# An antibody Fv at the surface of PRTRC system protein C

The starting design was an antibody Fv seated against a helical stretch and neighbouring strand of bacterial PRTRC system protein C. All structures and changes in binding described here were predicted by computation, and none was observed experimentally.

Target sequence: MARIFVYDGREHPDPDPSLSVEEVKATFANFFPEVATAEVRTTQRGEDTIHEFVRRVGTKGQGG

Starting design: VH: QVQLVQSGAEVKKPGSSVKVSCKASGGTFRFYNYHWVRQAPGQGLEWMGIIILKLGMEYYNQRFKGRVTITADESTSTAYMELSSLRSEDTAVYYCARSPFKYRSGTAMQVWGQGTLVTVSS VL: DIVMTQTPLSLSVTPGQPASISCRSSQSLVNFLGNTGLHWYLQKPGQSPQLLIYEASNRASGVPDRFSGSGSGTDFTLKISRVEAEDVGVYYCMQAIQAPLTFGQGTKLEIK

Here is the predicted structure of the unmutated complex.
């Protein structure tokens, strides 16, 4: 069982099992500011848990 | 015990490229982020970009748009920075530095390399 | 880009006296979890920079307790309670809330 993080259609393995989902989100937000206000969608894929950071409707952002 | 050792000084002509290496010892290479920071003679510090190994991501200061590439080789515990289309204003000392992968201090550069002087002159 | 402004740009201090360096950001450095992305570095003459303070107020490993950091939001201060000869160099604040990471101009500390 593992956590997988998804941003901008790209999957990332769990960078640190000791971090909460919100702490991982904060790490992404340092480089992609729109992630700070993103919705976290959580789904299951087999034994893996998928956490996707999804831009909120009507929010404009800049990516790097 | 923890060290970042950089490749030696280089003299380059305008329009060429330079690739600086940064070999890490101590700790597990992939648990850290590697930054590149430069300092022109008599000037302050300028952040160039980062490679975040745990996420497989790189981020570059837009000021260098398209000229900087940061890579890493886990098998040799070495990070690299390549700067292309060199100009005289790129003359600087180039530092690598590392930060741990954490949400709080993941951008605090705890360990720095000794610096690599790159001189760009015709 | 977040602009970081340091004052003063140069400081001359008698040994044993306190020193204080101000750093101001063009926008808040507090993230949505309440953590502050502000770090301080010292570059001694002829050396690479070294981390002094991370997240506004936490001393890095091996940094003497005469160094302290404070501040919140956009206004930050580094204090040295008693300046020693080995404290000479250039002090930089850096914001780390939003890439690109940006440094202040630096504050040169000299002994007089």
């Amino acid at each position: 069982m593992a956590r997988i993080f998804v941003y901008d259609g790209r999957e990332h393995p769990d960078p640190d099992p000791s971090l909460s989902v919100e702490e991982v989100k904060a790490t992404f937000a340092n480089f992609f500011p729109e992630v700070a206000t993103a919705e976290v969608r959580t789904t299951q894929r087999g034994e893996d848990t998928i956490h996707e950071f999804v831009r909120r409707v009507g929010t404009k952002g800049q990516g790097g | 015990q923890v060290q970042l050792v950089q490749s030696g000084a280089e003299v380059k002509k305008p329009g060429s490229s330079v690739k600086v290496s940064c070999k890490a010892s101590g700790g597990t290479f992939r648990f850290y982020n590697y930054h590149w920071v430069r300092q022109a003679p008599g000037q302050g510090l300028e952040w160039m970009g980062i490679i975040i190994l745990k996420l497989g991501m790189e981020y570059y200061n837009q000021r260098f748009k398209g000229r900087v590439t940061i890579t890493a080789d886990e098998s040799t515990s070495t990070a690299y920075m390549e700067l292309s289309s060199l100009r005289s204003e790129d003359t600087a000392v180039y530092y690598c530095a590392r930060s741990p992968f954490k949400y709080r201090s993941g951008t605090a550069m705890q360990v720095w390399g000794q610096g690599t002087l790159v001189t760009v002159s015709s | 880009d977040i602009v970081m402004t340091q004052t003063p740009l140069s400081l001359s201090v008698t040994p044993g006296q306190p020193a204080s360096i101000s750093c101001r950001s063009s926008q808040s450095l507090v993230n949505f979890l309440g953590n502050t992305g502000l770090h301080w570095y010292l570059q001694k003459p002829g050396q690479s920079p070294q981390l002094l303070i991370y997240e506004a107020s936490n001393r890095a490993s091996g940094v003497p307790d005469r160094f302290s950091g404070s501040g919140s939001g956009t206004d930050f201060t580094l204090k040295i309670s008693r300046v020693e000869a080995e404290d000479v160099g250039v002090y930089y604040c850096m914001q780390a809330i939003q890439a690109p990471l940006t440094f202040g101009q630096g504050t040169k500390l000299e002994i007089k």

Binder residues carry H: or L: for the heavy or light chain, and target residues have no prefix. Numbering is sequential along each chain and follows no antibody scheme.

The heavy chain surrounded the target's F31 with H:W47, H:I50, H:I52 and H:Y59. The tip of CDR-H2 hydrogen-bonded to R10, H12 and the backbone of P15, while H:F101 and H:Y103 of CDR-H3 covered P15, D16, L19, E23 and T27. In the light chain, L:F32 and L:L33 of CDR-L1 lay along the helical surface. From CDR-L3, L:Q98 rested against P33, and L:A99 met F31 and shared a backbone hydrogen bond with N30. Each step made one replacement in the best design so far.

## The light chain beside N30

The first step, L:I97N in CDR-L3, ranked about the same as the start. Isoleucine had only grazed A29 and N30, and asparagine did likewise. Exchanging a hydrophobic side chain for a polar one apparently mattered little with so slight a contact, and the starting design was retained.

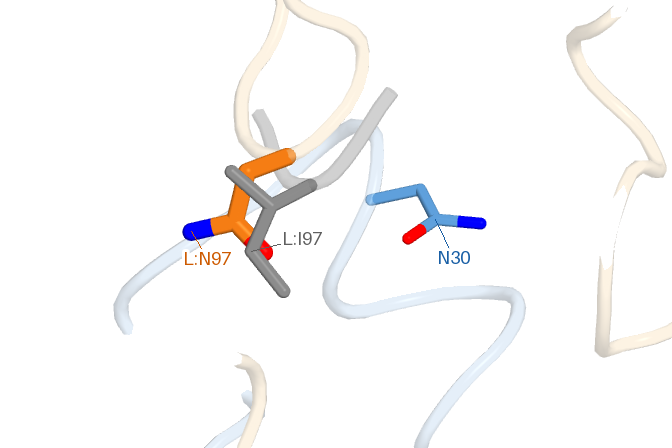
L:I97N beside target N30, with the old side chain in gray, the new one in orange and the target in blue. Here and below, any dashes link polar atoms that lie close in one sampled model; the text goes by what most predictions agree on, which may be fewer bonds.

Next came L:G37Y in CDR-L1, which ranked better. Glycine had made no lasting contact, whereas tyrosine reached just far enough to brush A26 and N30. Nearby, the backbones of L:A96 and L:I97 gained hydrogen bonds to N30, and H:M57 came against F31. Since its own contact was light, the ring may have helped by filling space and settling the neighbouring loops. L:Y37 was carried forward.

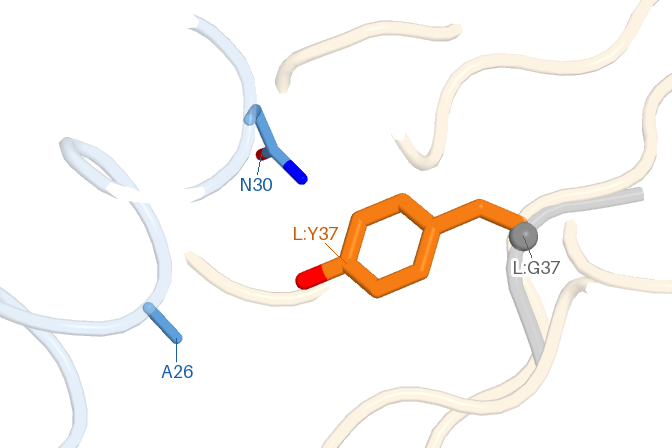
L:G37Y with target A26 and N30.

## Around N30, F31 and F32

With H:M57Y in CDR-H2, the design ranked far worse. Methionine had lain against both F31 and F32, but tyrosine kept only F32, and the hydrogen bond from the L:I97 backbone to N30 disappeared. A flexible thioether can bend around aromatic rings, and the broad, rigid phenol probably could not fit the same space. Methionine stayed.

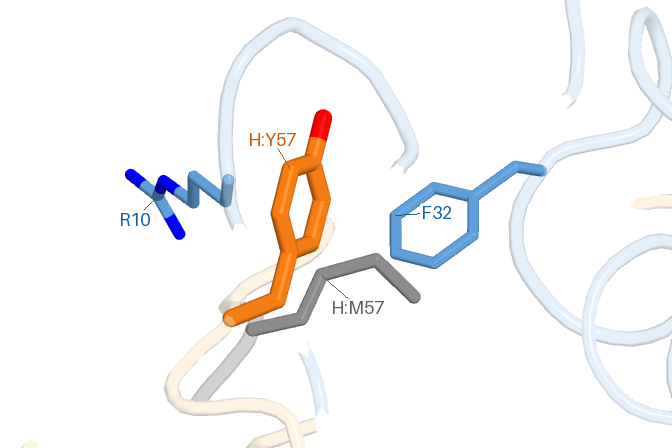
H:M57Y with target R10 and F32, the old binder overlaid on the new pose.

Back in CDR-L1, L:Y37L left the ranking essentially unchanged. Leucine skimmed N30 and no longer reached A26, which L:L33 picked up. The backbone hydrogen bonds from L:A96 and L:I97 to N30 were lost without evident cost, so they seem unlikely to explain tyrosine's advantage over glycine on their own. In this setting aliphatic bulk appeared to serve about as well as a ring. The best design so far kept L:Y37.

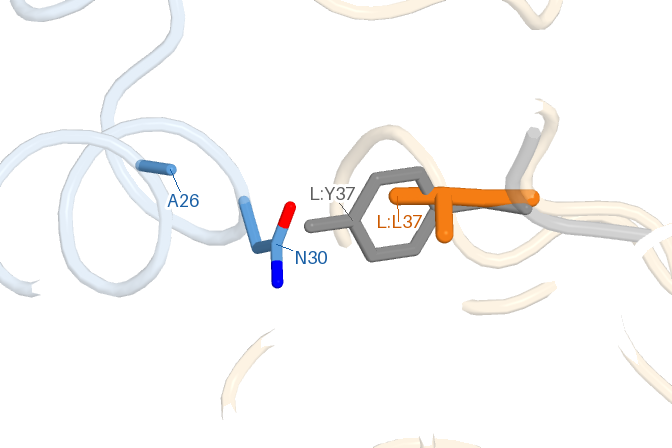
L:Y37L with target A26 and N30.

The replacement H:T107F, in CDR-H3, ranked better. Where threonine had made only glancing contact with N30, phenylalanine pressed against both N30 and F31. No other contacts changed, so the likeliest explanation is that the larger ring covered more of the target and extended the hydrophobic enclosure of F31. It joined L:Y37 in the best design so far.

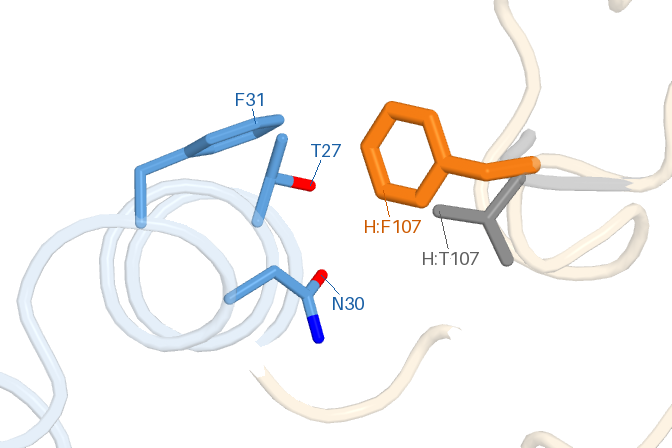
H:T107F with target T27, N30 and F31.

## CDR-H2 along the strand

Making H:G56E at the tip of CDR-H2 gave a design that ranked better. Glycine's backbone hydrogen bond to R10 gave way to contact between the glutamate and P13, a ring that suits the methylene part of a long side chain. Elsewhere H:M57 reached F28, H:R104 formed a salt bridge with E23, and H:F101 left T27. The glutamate formed no salt bridge itself, so the gain may reflect a reseating of the heavy chain more than the added charge. H:E56 was carried forward.

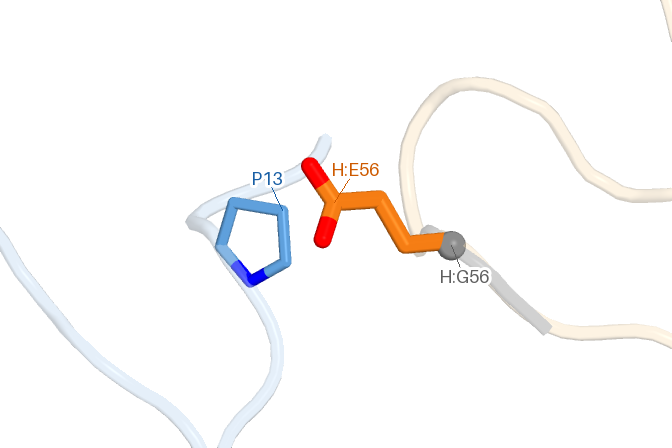
H:G56E with target P13.

## CDR-L1 and CDR-H1

L:Y37L was then tried with H:F107 and H:E56 in place, and it ranked worse. By now the tyrosine lay firmly against N30, which leucine could only brush, and the L:I97 backbone lost its hydrogen bond to that residue. The same replacement had been neutral while tyrosine's contact was marginal. The ring seems to have become more valuable as the interface shifted around it, and it was retained.

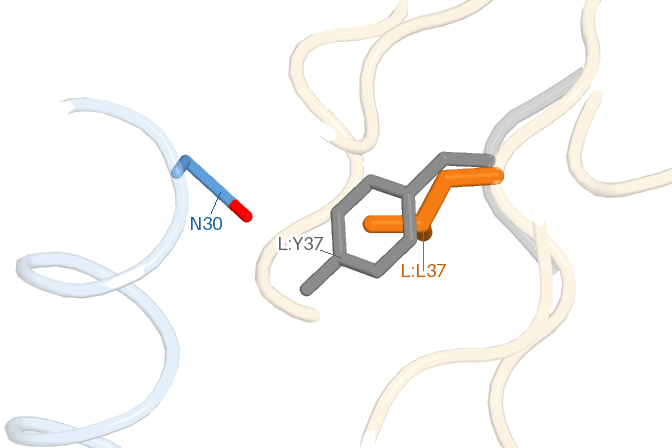
L:Y37L with target N30.

In CDR-H1, H:F31S made no appreciable difference to the ranking. This binder phenylalanine, distinct from the target's F31, had no persistent contact with the target, and neither did serine. That probably explains why such a large change in size and polarity went unnoticed. The replacement was not kept.

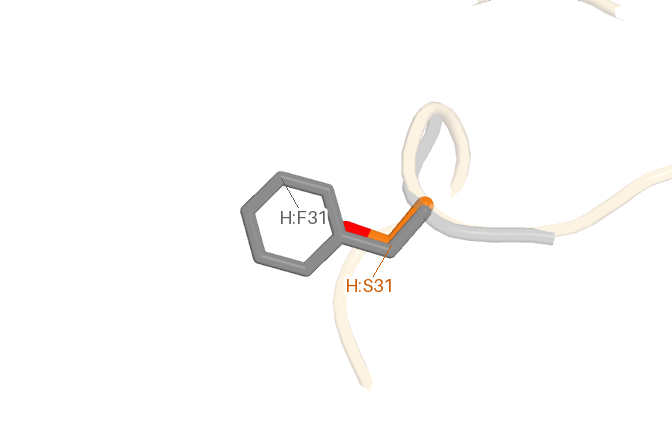
H:F31S, with no target residue near enough to be drawn.

## The patch at P15 and F28

The next step, H:L55G in CDR-H2, ranked far worse. Leucine had rested on P15 and F28 while its backbone hydrogen-bonded to the target's H12. Glycine preserved that bond but gave up the side-chain contacts, and H:M57 lost F32 as well. A new backbone hydrogen bond from H:E56 to H12 and a salt bridge from H:E58 to R10 did not compensate. Removing the leucine presumably left a hydrophobic patch uncovered and may also have loosened the loop. H:L55 stayed.

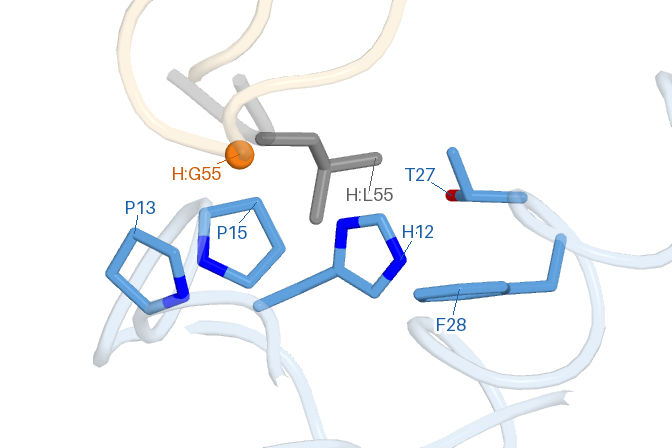
H:L55G with target H12, P13, P15, T27 and F28.

## CDR-L3 and CDR-H3 along the helix

L:I97L in CDR-L3 ranked level with the best design so far and was set aside. Both isomers hydrogen-bonded to N30 through the backbone, while elsewhere H:F101 regained T27 and H:R104 lost its salt bridge with E23. Together with the earlier asparagine, this suggested that the side chain at this position mattered little.

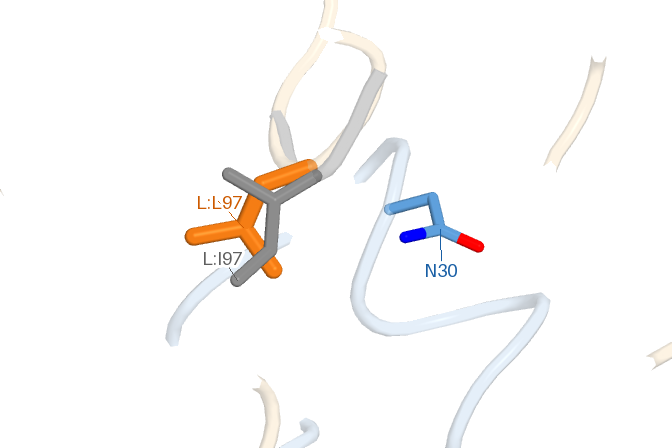
L:I97L with target N30.

After H:S105G in CDR-H3, the ranking was much as before. Neither serine nor glycine engaged the target. The adjacent H:R104 lost its salt bridge with E23, perhaps because the loop became more flexible, but there was no clear penalty. Serine was retained.

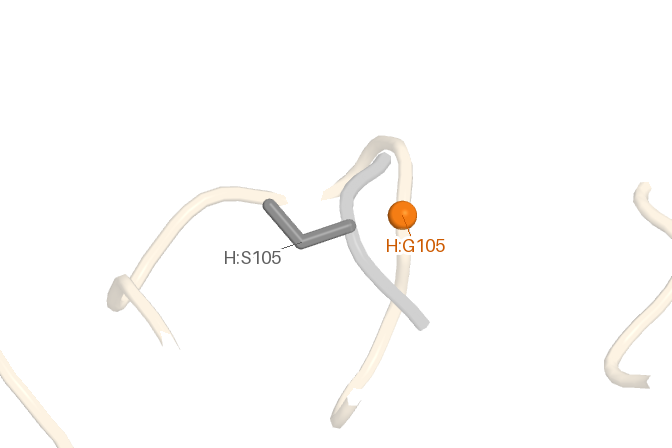
H:S105G, with no target residue close enough to show.

L:A96S, which added a hydroxyl in CDR-L3, ranked about the same. Alanine's backbone hydrogen bond to N30 faded to a slight touch with serine, L:L33 came away from E22, and the H:R104 salt bridge opened. The contacts alone do not explain why these losses were tolerated. Alanine remained in place.

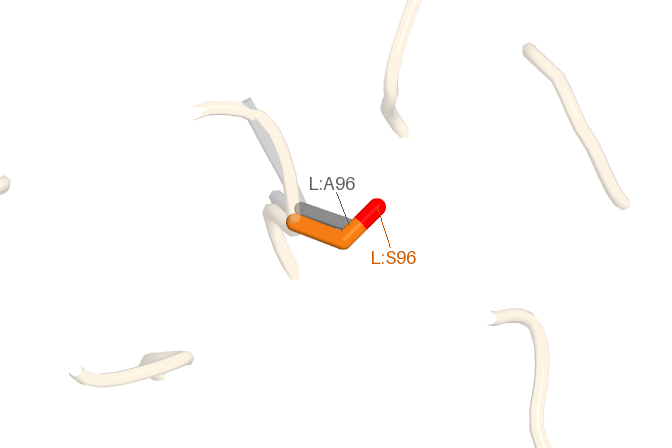
L:A96S, with no target residue within drawing range.

The CDR-H3 replacement H:R104S had no real effect on the ranking. Arginine had lain against E23 and paired with its charge, whereas serine did not reach the target. This was direct evidence that the salt bridge added little to predicted binding, plausibly because such a pair gains about as much from attraction as it pays in lost hydration. The design kept H:R104.

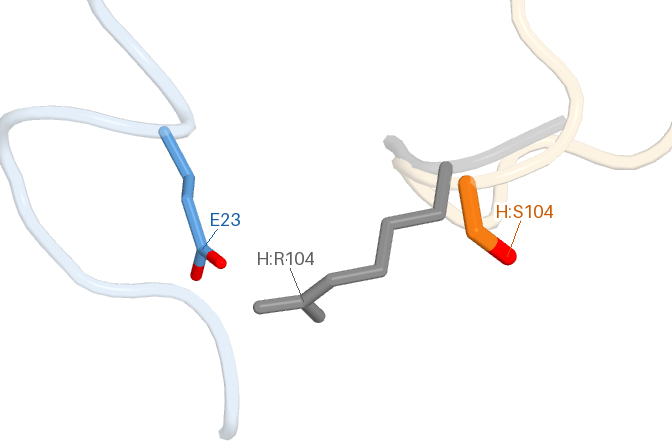
H:R104S with target E23.

## CDR-H1 and the loops facing N30 and E23

With H:N33D in CDR-H1, the design ranked on a par with the best so far. Neither the amide nor the similarly sized carboxylate held a contact with the target, so the new charge had no direct partner there. The H:R104 salt bridge with E23 was lost once more, and the replacement was not adopted.

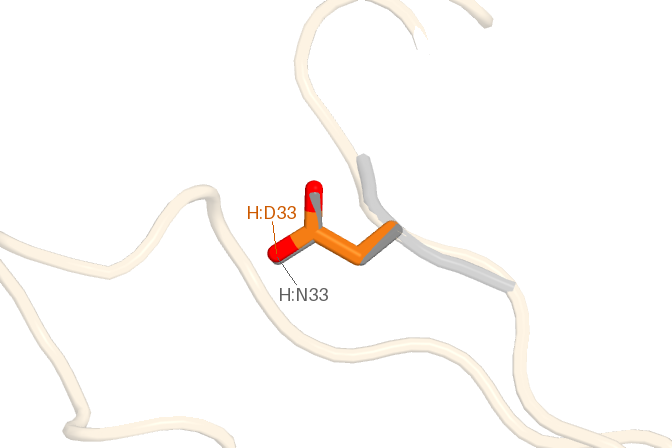
H:N33D, with no target residue near enough to appear.

L:A96G in CDR-L3 ranked worse. Like serine, glycine lost the backbone hydrogen bond and merely grazed N30, and both the H:R104 salt bridge and the contact of L:L33 with E22 went too. The difference was that L:Y37 also came away from N30. A small side chain at position 96, whether alanine or serine, may therefore steady the loop and support the tyrosine, which would agree with the cost of L:Y37L in this same background. Alanine was kept.

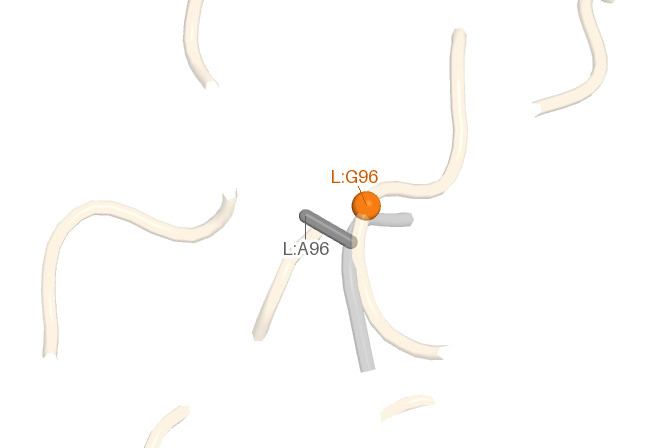
L:A96G, with no target residue close enough to be drawn.

H:R104F in CDR-H3 left the ranking about where it was. Phenylalanine could not form arginine's salt bridge and only skimmed E23, whose carboxylate is a poor partner for a nonpolar ring. Charged, small polar and aromatic side chains had thus all fared alike here, and arginine stayed.

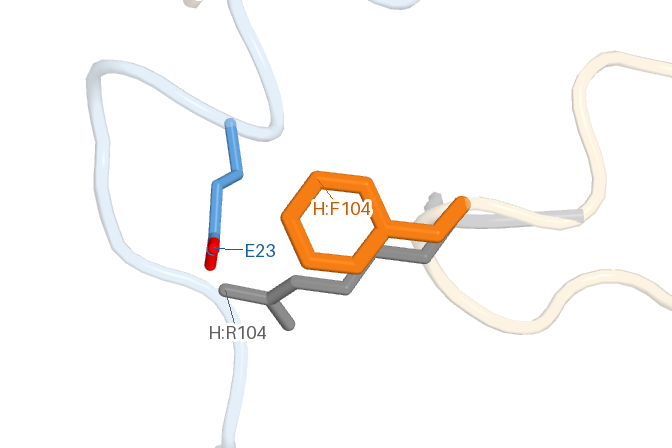
H:R104F with target E23.

## The whole interface

The best design overall carried L:G37Y, H:T107F and H:G56E. It ranked far better than the start, and its interface was predicted with confidence.

Final design: VH: QVQLVQSGAEVKKPGSSVKVSCKASGGTFRFYNYHWVRQAPGQGLEWMGIIILKLEMEYYNQRFKGRVTITADESTSTAYMELSSLRSEDTAVYYCARSPFKYRSGFAMQVWGQGTLVTVSS VL: DIVMTQTPLSLSVTPGQPASISCRSSQSLVNFLGNTYLHWYLQKPGQSPQLLIYEASNRASGVPDRFSGSGSGTDFTLKISRVEAEDVGVYYCMQAIQAPLTFGQGTKLEIK

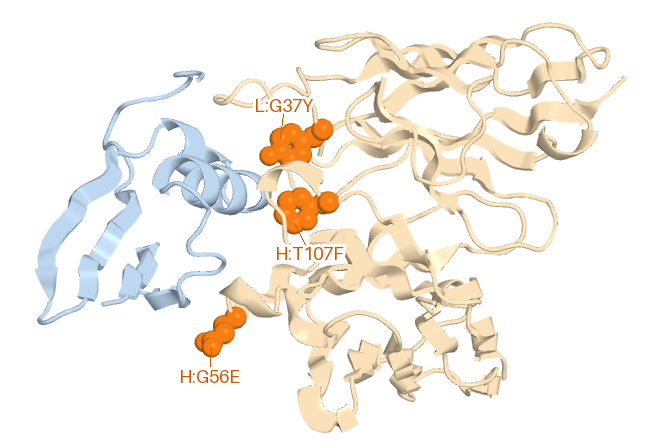
The final complex, with the target in pale blue, the binder in pale orange and the side chains that differ from the start as orange spheres.

The predictions favored a binder that closely covered the target's hydrophobic surface at P15, F28, F31 and F32. That meant a leucine at H:55 against P15 and F28, a flexible methionine at H:57 among the phenylalanines, and an aromatic ring at H:107 over N30 and F31. Glutamate was preferred to glycine at H:56, beside P13. H:I50, H:I52, H:Y59 and L:A99 completed the enclosure of F31, although they were never varied.

At N30, the predictions favored tyrosine at L:37 together with a small side chain at L:96. They were tolerant of the replacements tried at L:97, which bonded through its backbone, at H:104, despite its salt bridge, and at H:31, H:33 and H:105, which held no contact. The choices to avoid were above all glycine at H:55 and tyrosine at H:57, followed by glycine at L:96 and, once the tyrosine had settled against N30, leucine at L:37. Across these steps, well-fitted side chains appeared to matter more to predicted binding than any single hydrogen bond or charge pair.